The starting design was an 82-residue minibinder of helices and strands, and it had no reliably predicted way of sitting on its target, an FMN-dependent NADH:quinone oxidoreductase from Mycoplasmatota. All structures and binding effects here were computed rather than measured, and may be mistaken.

Target sequence: MNRPLRILSIKGSVNTDSLSSHINDYLVQKIMDKHQKSFVELVDLNDTPFAKYSLNANNMPKFFEKTESDYWIEQLKNTDLLIISTPMINFNYSSLIKNFLDSIAVANKTFSYKYSEKGGSIGLLTNLKVLIVATQGAPEGWYEFGNHVKNLEGFFNFVGANQIESILIAGTKVEPLKSLNFDEITTLYGAKLEEIATKFDN

Starting binder sequence: MTEEEKRKRKRRVLILQTVEAVTDKGVRVVGEIEKEADMSMIEVIAYLSEALKEYREKLKKKDPDVYVREIAPVEILEDLPP

Backbone model:
């Protein structure tokens, strides 16, 4: 029997009709069913300041204030499992995700150089488990340099997440996935999605 | 049960949520939802998503810079499996 989880669901798709968002919701449902009495907060980055502000030379201190950096860092510190989703957009995760990551990557709040003798860092979000849900139109490996999943894994490893799991649903613009609706794709990946959900059993 | 049957299985759910509007003037409560019903997890996620969308649409008509967030999330009241 699994214990309750405090779940934060973050959707970073730039499309209103989004497979990565659909799979995010499916995994929230699956995990809540496995972890009775769980807490969940649902976030669509399109409905946050991350759709409006990006870090630039004219807004450094205002960016962190306007995006509510301290609020999001506190939410992450109070989260057991982050389920974060994105399509591939121009060989990486979306700009919404980038703005979110830039807002929470703060020295002495989510990472620290203080404890490194060689100029490296340690991550501070050691409470956090992360499930990355990614999609892409092209088949896996089609672009050797395109690696939105590894980039997200690298970020959450840097800020100290104690467990990071990922699923990539690739080839969404080619057969057979091109002809399937989101529910059919979810069913096709059902065994994989169940397997990844069980990695958070506690 | 099949995976499809598990997805559609209804559970006793208590939804207690507070919806907040966030502006440059601060944060205020704009709505509260209390619902206790037998719902599948598919239905719970759909309900939460649609309710929050409705608050966004209403509030953005008055202030297009408002952000809406959920503070008091769902408790799922299912007995432990046998």
């Amino acid at each position: 029997m699994n214990r309750p989880l405090r779940i934060l669901s973050i959707k970073g798709s730039v499309n209103t009709d989004s497979l990565s968002s659909h799979i995010n919701d499916y995994l929230v449902q699956k995990i809540m069913d496995k972890h009775q009495k769980s807490f969940v907060e649902l976030v669509d980055l399109n409905d946050t300041p991350f759709a409006k502000y990006s870090l630039n030379a004219n807004n450094m201190p205002k960016f962190f204030e306007k995006t509510e950096s301290d609020y999001w860092i506190e939410q992450l510190k109070n989260t057991d499992l982050l389920i974060i989703s994105t399509p591939m957009i121009n060989f990486n995760y979306s700009s919404l995700i980038k703005n979110f990551l830039d807002s929470i990557a703060v020295a002495n709040k989510t990472f620290s150089y203080k404890y490194s003798e060689k100029g490296g860092s340690i991550g501070l979000l050691t409470n956090l488990k992360v499930l990355i849900v990614a999609t892409q139109g092209a088949p896996e490996g089609w672009y050797e340099f395109g690696n939105h999943v590894k980039n997200l894994e690298g970020f959450f490893n840097f800020v100290g997440a104690n467990q990071i799991e990922s699923i990539l649903i690739a080839g969404t613009k080619v057969e057979p996935l091109k002809s399937l609706n989101f529910d059919e794709i979810t069913t096709l990946y059902g065994a994989k999605l169940e397997e990844i959900a069980t990695k958070f059993d506690n | 049960m099949t995976e499809e049957e598990k997805r559609k299985r209804k559970r006793r759910v208590l939804i207690l949520q507070t919806v907040e509007a966030v502006t440059d003037k601060g944060v205020r409560v704009v709505g509260e939802i209390e619902k206790e019903a037998d719902m599948s997890m598919i239905e719970v996620i759909a309900y939460l998503s649609e309710a929050l969308k409705e608050y966004r649409e209403k509030l953005k008509k008055k202030d297009p810079d408002v952000y809406v967030r959920e503070i008091a999330p769902v408790e799922i009241l299912e007995d432990l499996p046998p």

## Variant 1: positions 42 and 67

The first variant swapped binder isoleucine 42 to histidine in helix 2 and tyrosine 67 to lysine in strand 3. Neither original residue had dependable contacts. Computed binding went down from the start. The binder's placement remained uncertain, so contacts could not explain why.

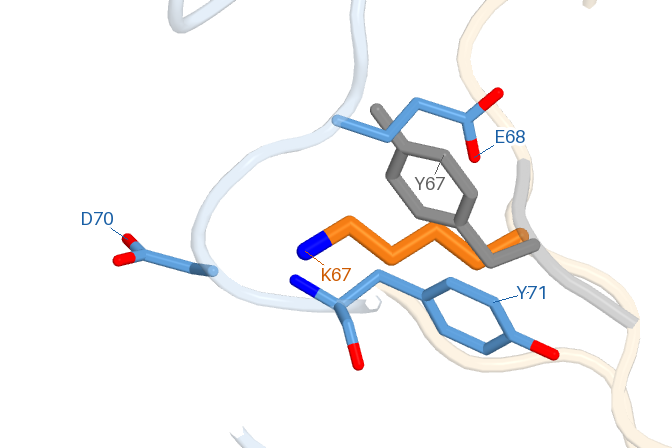
Tyrosine 67 (gray) to lysine (orange), with target Glu68, Asp70 and Tyr71 (blue) and the old binder overlaid on the new pose. Only one of the repeated predictions is pictured each time, with dashes for its possible hydrogen bonds; the description keeps to bonds found in a majority of the models.

## Variant 2: positions 41 and 52

Helix 2 took two swaps, methionine 41 to glutamate and leucine 52 to glutamate, at positions without established partners. The pair lowered computed binding, and no clear pose emerged. Replacing two hydrophobic side chains with acids may have disturbed the helix's packing.

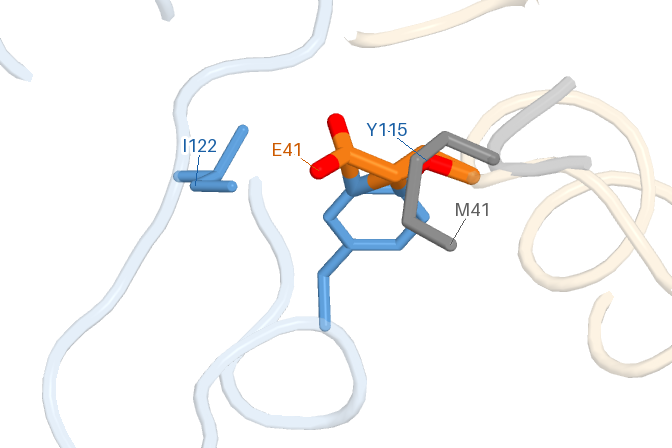
Methionine 41 to glutamate, with target Tyr115 and Ile122 and the old binder overlaid on the new pose.

## Variant 3: position 22

In strand 1, the swap was valine 22 to tyrosine, at a site with no assignable contacts. Computed binding fell. With the pose still unresolved, the larger ring's effect had no structural explanation.

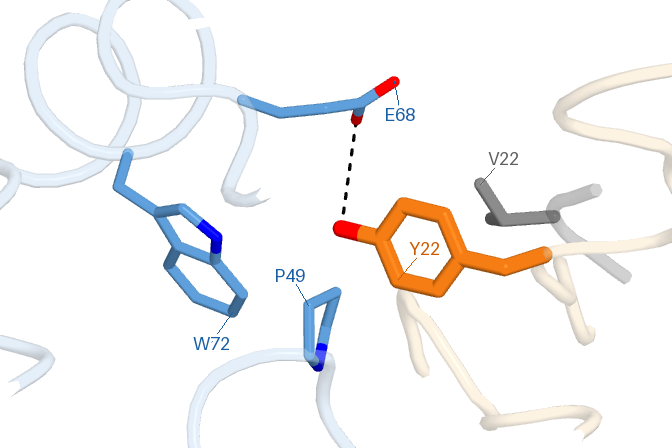
Valine 22 to tyrosine, with target Pro49, Glu68 and Trp72.

## Variant 4: position 22

Swapping the same valine 22 to leucine added a single carbon. Computed binding again went down, with no trustworthy pose to show why. The start remained the running best.

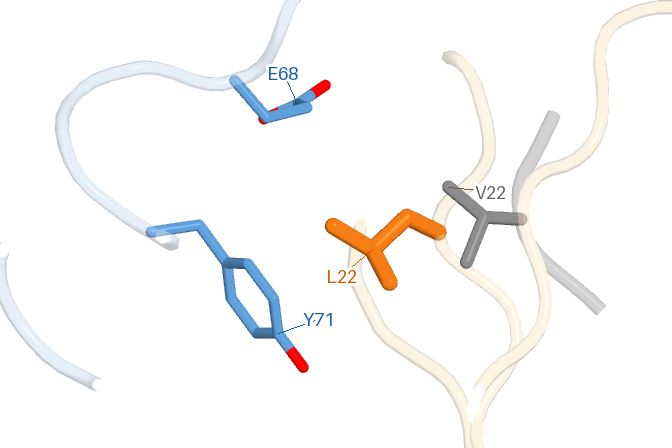
Valine 22 to leucine, with target Glu68 and Tyr71.

## Variant 5: position 49

This variant swapped serine 49 to lysine in helix 2, where the serine had no defined partner. Computed binding went up sharply, and the variant became the running best.

The binder now had a well-defined pose, in which Lys49 lay against target Asp25 and formed a salt bridge with it. Lysine's reach and positive charge probably supplied an anchor that the short, neutral serine could not, outweighing any repulsion from nearby target Lys11.

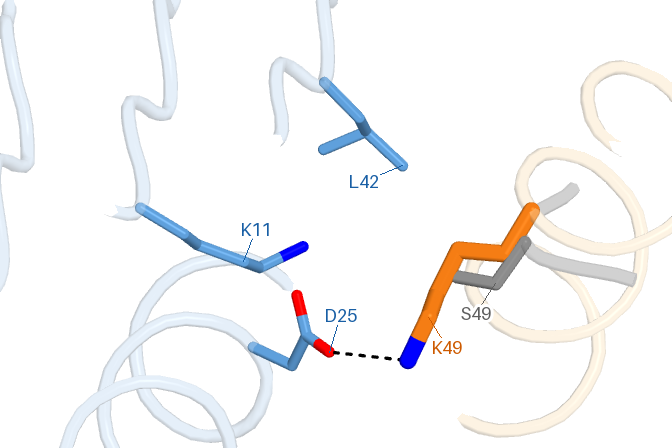
Serine 49 to lysine, with target Lys11, Asp25 and Leu42.

## Variant 6: position 56

Further along helix 2 came arginine 56 to tryptophan. The arginine had rested against target Asp47 and formed a salt bridge with it. Computed binding dropped steeply, and the pose became uncertain. The bulky, rigid indole may have fitted poorly beside that target loop.

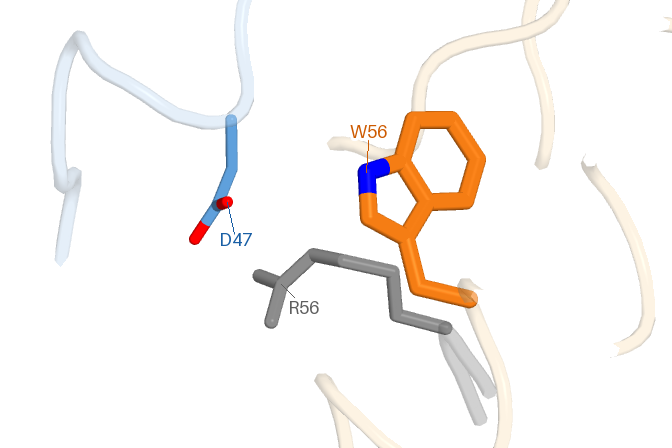
Arginine 56 to tryptophan, with target Asp47.

## Variant 7: position 49

Swapping lysine 49 to glutamine changed the residue that paired with target Asp25, near target Lys11. The result was a large fall in computed binding, and the binder could no longer be placed reliably. Glutamine is fairly long and polar but neutral, which suggested that lysine's charge mattered here.

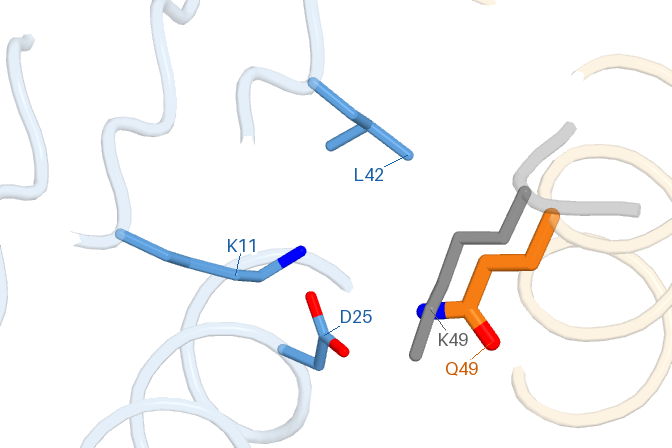
Lysine 49 to glutamine, overlaid on the earlier pose, with target Lys11, Asp25 and Leu42.

## Variant 8: positions 24 and 73

This variant combined aspartate 24 to glutamate in a loop with proline 73 to tyrosine in strand 3. The aspartate had only grazed target Lys66, and the proline had touched target Phe39. Computed binding rose, and both swaps joined Lys49 in the running best.

Glu24 formed a salt bridge with target Lys66, while Tyr73 spread over target Pro4, Lys37 and Phe39. The acid's extra reach or the ring's broader surface could have helped, but neither swap was tried alone.

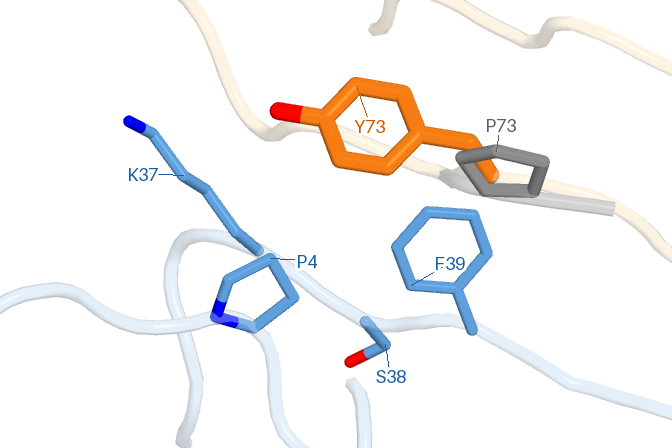
Proline 73 to tyrosine, with target Pro4, Lys37, Ser38 and Phe39.

## Variant 9: positions 21 and 42

The swaps were alanine 21 to glutamine in strand 1 and isoleucine 42 to glycine in helix 2. The alanine had no lasting target contact, while the isoleucine had leaned on target Gln29. Computed binding held about level, and neither was kept.

Gln21 found no steady partner either. Gly42 hydrogen-bonded to target Gln29 through its backbone, perhaps offsetting the lost packing.

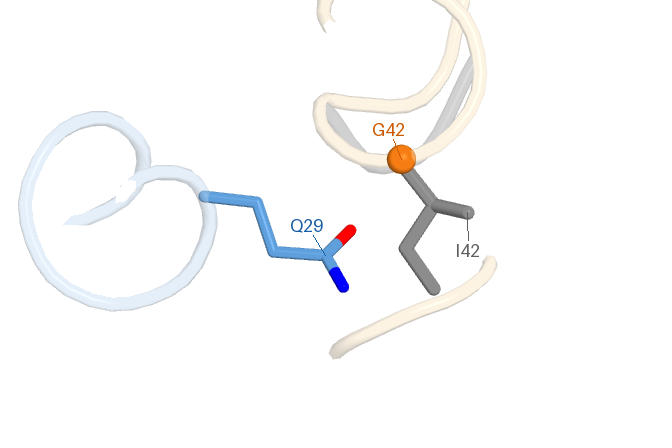
Isoleucine 42 to glycine, with target Gln29.

## Variant 10: positions 45 and 69

Isoleucine 45 to methionine in helix 2 accompanied arginine 69 to tyrosine in strand 3. The isoleucine had sat among target Asp25, Val28, Gln29 and Leu42. The arginine had made a salt bridge with target Glu68, and had both packed against and hydrogen-bonded to target Tyr71. Computed binding barely moved, so the running best stood.

Met45 kept the same neighbors, and Tyr69 lay against target Thr48, Tyr71 and Trp72. Binder Glu20 and Val22 gained contacts around target Tyr71, while binder Ile42 and Lys49 lost packing. These gains and losses may have cancelled out.

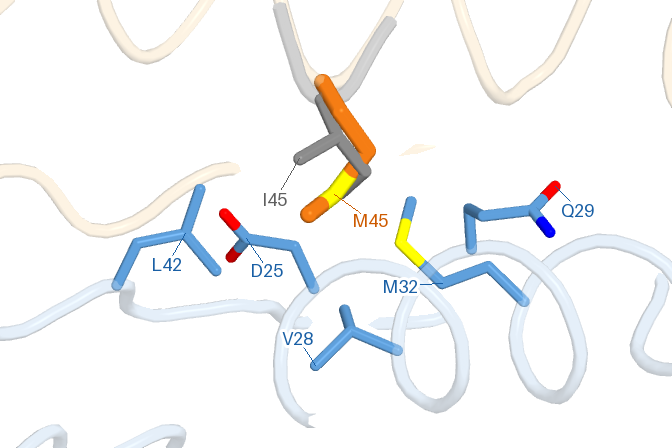
Isoleucine 45 to methionine, with target Asp25, Val28, Gln29, Met32 and Leu42.

## Variant 11: positions 24 and 48

Here glutamate 24 to aspartate came with leucine 48 to tyrosine in helix 2. The glutamate had paired with target Lys66, and the leucine had touched target Leu42. Computed binding was essentially unchanged, and neither swap was carried forward.

Asp24 lost the salt bridge. Tyr48 covered target Val40, Glu41 and Leu42 and hydrogen-bonded to that leucine's backbone, but binder Ile45 and Lys49 stopped packing against target Asp25. The ring may have traded contact with the target's helix for contact with its strand.

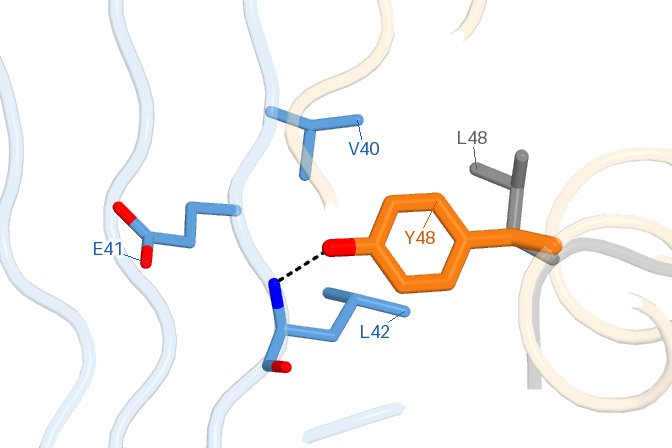
Leucine 48 to tyrosine, with target Val40, Glu41 and Leu42.

## Variant 12: positions 11 and 48

This variant swapped arginine 11 to lysine in strand 1 and leucine 48 to proline. The arginine had held target Asp33 through a salt bridge and a hydrogen bond to its backbone, and the leucine had met target Leu42. Computed binding went down.

Binder Lys11 kept only the salt bridge, and Pro48 had no steady contact. Despite new contacts elsewhere, binder Met41 and Ile42 lost their packing against target Gln29, as did binder Ile45 against target Leu42. Proline plausibly distorted helix 2, though the lost hydrogen bond could also have contributed.

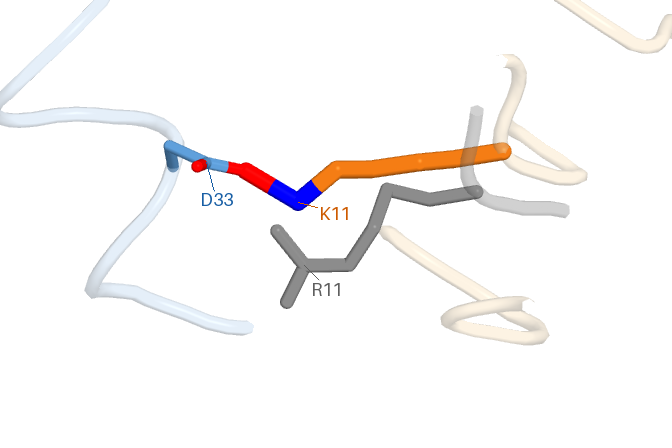
Arginine 11 to lysine, with target Asp33.

## Variant 13: position 56

Arginine 56 to tyrosine replaced the salt-bridge partner of target Asp47. Computed binding stayed about the same, and the arginine was retained.

Tyr56 still rested against target Asp47, and binder Arg7 gained contact with target Gln29. The salt bridge therefore seemed dispensable, and tryptophan's penalty more likely reflected its size or shape.

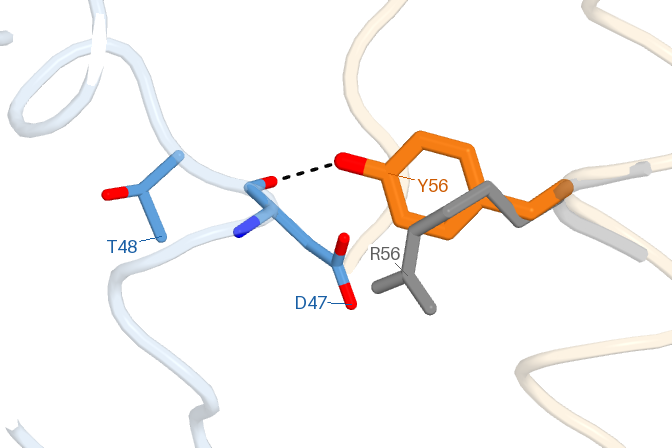
Arginine 56 to tyrosine, with target Asp47 and Thr48.

## Variant 14: positions 24 and 42

Glutamate 24 to aspartate and isoleucine 42 to glycine shortened the side chains that met target Lys66 and Gln29, respectively. There was little change in computed binding, and the running best stood.

Asp24 had no stable contact, and Gly42 only brushed target Gln29. Neither original contact appeared essential, which pointed indirectly to Tyr73 for the gain in variant 8.

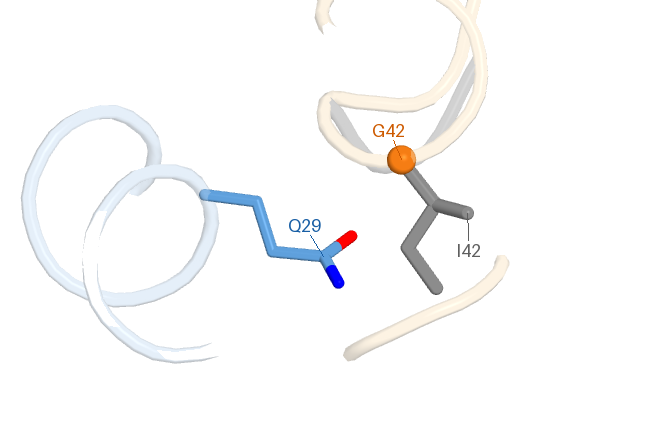
Isoleucine 42 to glycine, with target Gln29.

## Variant 15: position 67

In strand 3, tyrosine 67 to tryptophan enlarged a ring that had lain across target Asp47, Thr48 and Pro49. Computed binding remained roughly level, and the swap was not kept.

Trp67 left target Asp47, kept Thr48 and Pro49, and reached Glu68, Tyr71 and Trp72. Binder Val22 also met target Glu68. This site apparently had room for either ring, with no clear benefit from the added surface.

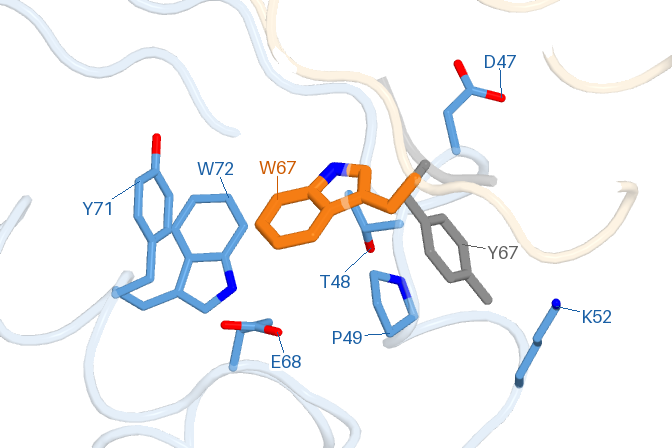
Tyrosine 67 to tryptophan, with target Asp47, Thr48, Pro49, Lys52, Glu68, Tyr71 and Trp72.

## The resulting design

Variant 8 was the best overall, with computed binding far above the start. It carried serine 49 to lysine, aspartate 24 to glutamate and proline 73 to tyrosine.

Final binder sequence: MTEEEKRKRKRRVLILQTVEAVTEKGVRVVGEIEKEADMSMIEVIAYLKEALKEYREKLKKKDPDVYVREIAYVEILEDLPP

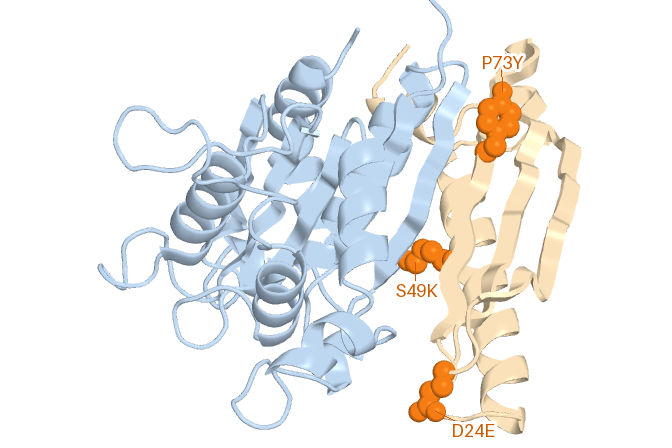
The whole final complex, with the target pale blue, the binder pale orange and the side chains that differ from the start as orange spheres.

In the modelled complex, binder helix 2 lay against the target helix bearing Asp25 and Gln29. Binder Ala72, Val74 and Ile76 made backbone hydrogen bonds with target Val40, Ser38 and Gln36, respectively, while binder Arg9 and Arg11 formed salt bridges with target Asp33.

Above all, the predictions favored a long, positively charged side chain at binder position 49, facing target Asp25. They also favored tyrosine at 73, against target Phe39, together with glutamate at 24, whose salt bridge seemed optional. Positions 45, 48 and 67 supplied hydrophobic or aromatic packing and tolerated some variation, while 56 accepted arginine or tyrosine. The predictions argued against serine or glutamine at 49 and tryptophan at 56. Less certainly, because the swaps came in pairs, they also disfavored proline at 48 and acids at 41 and 52.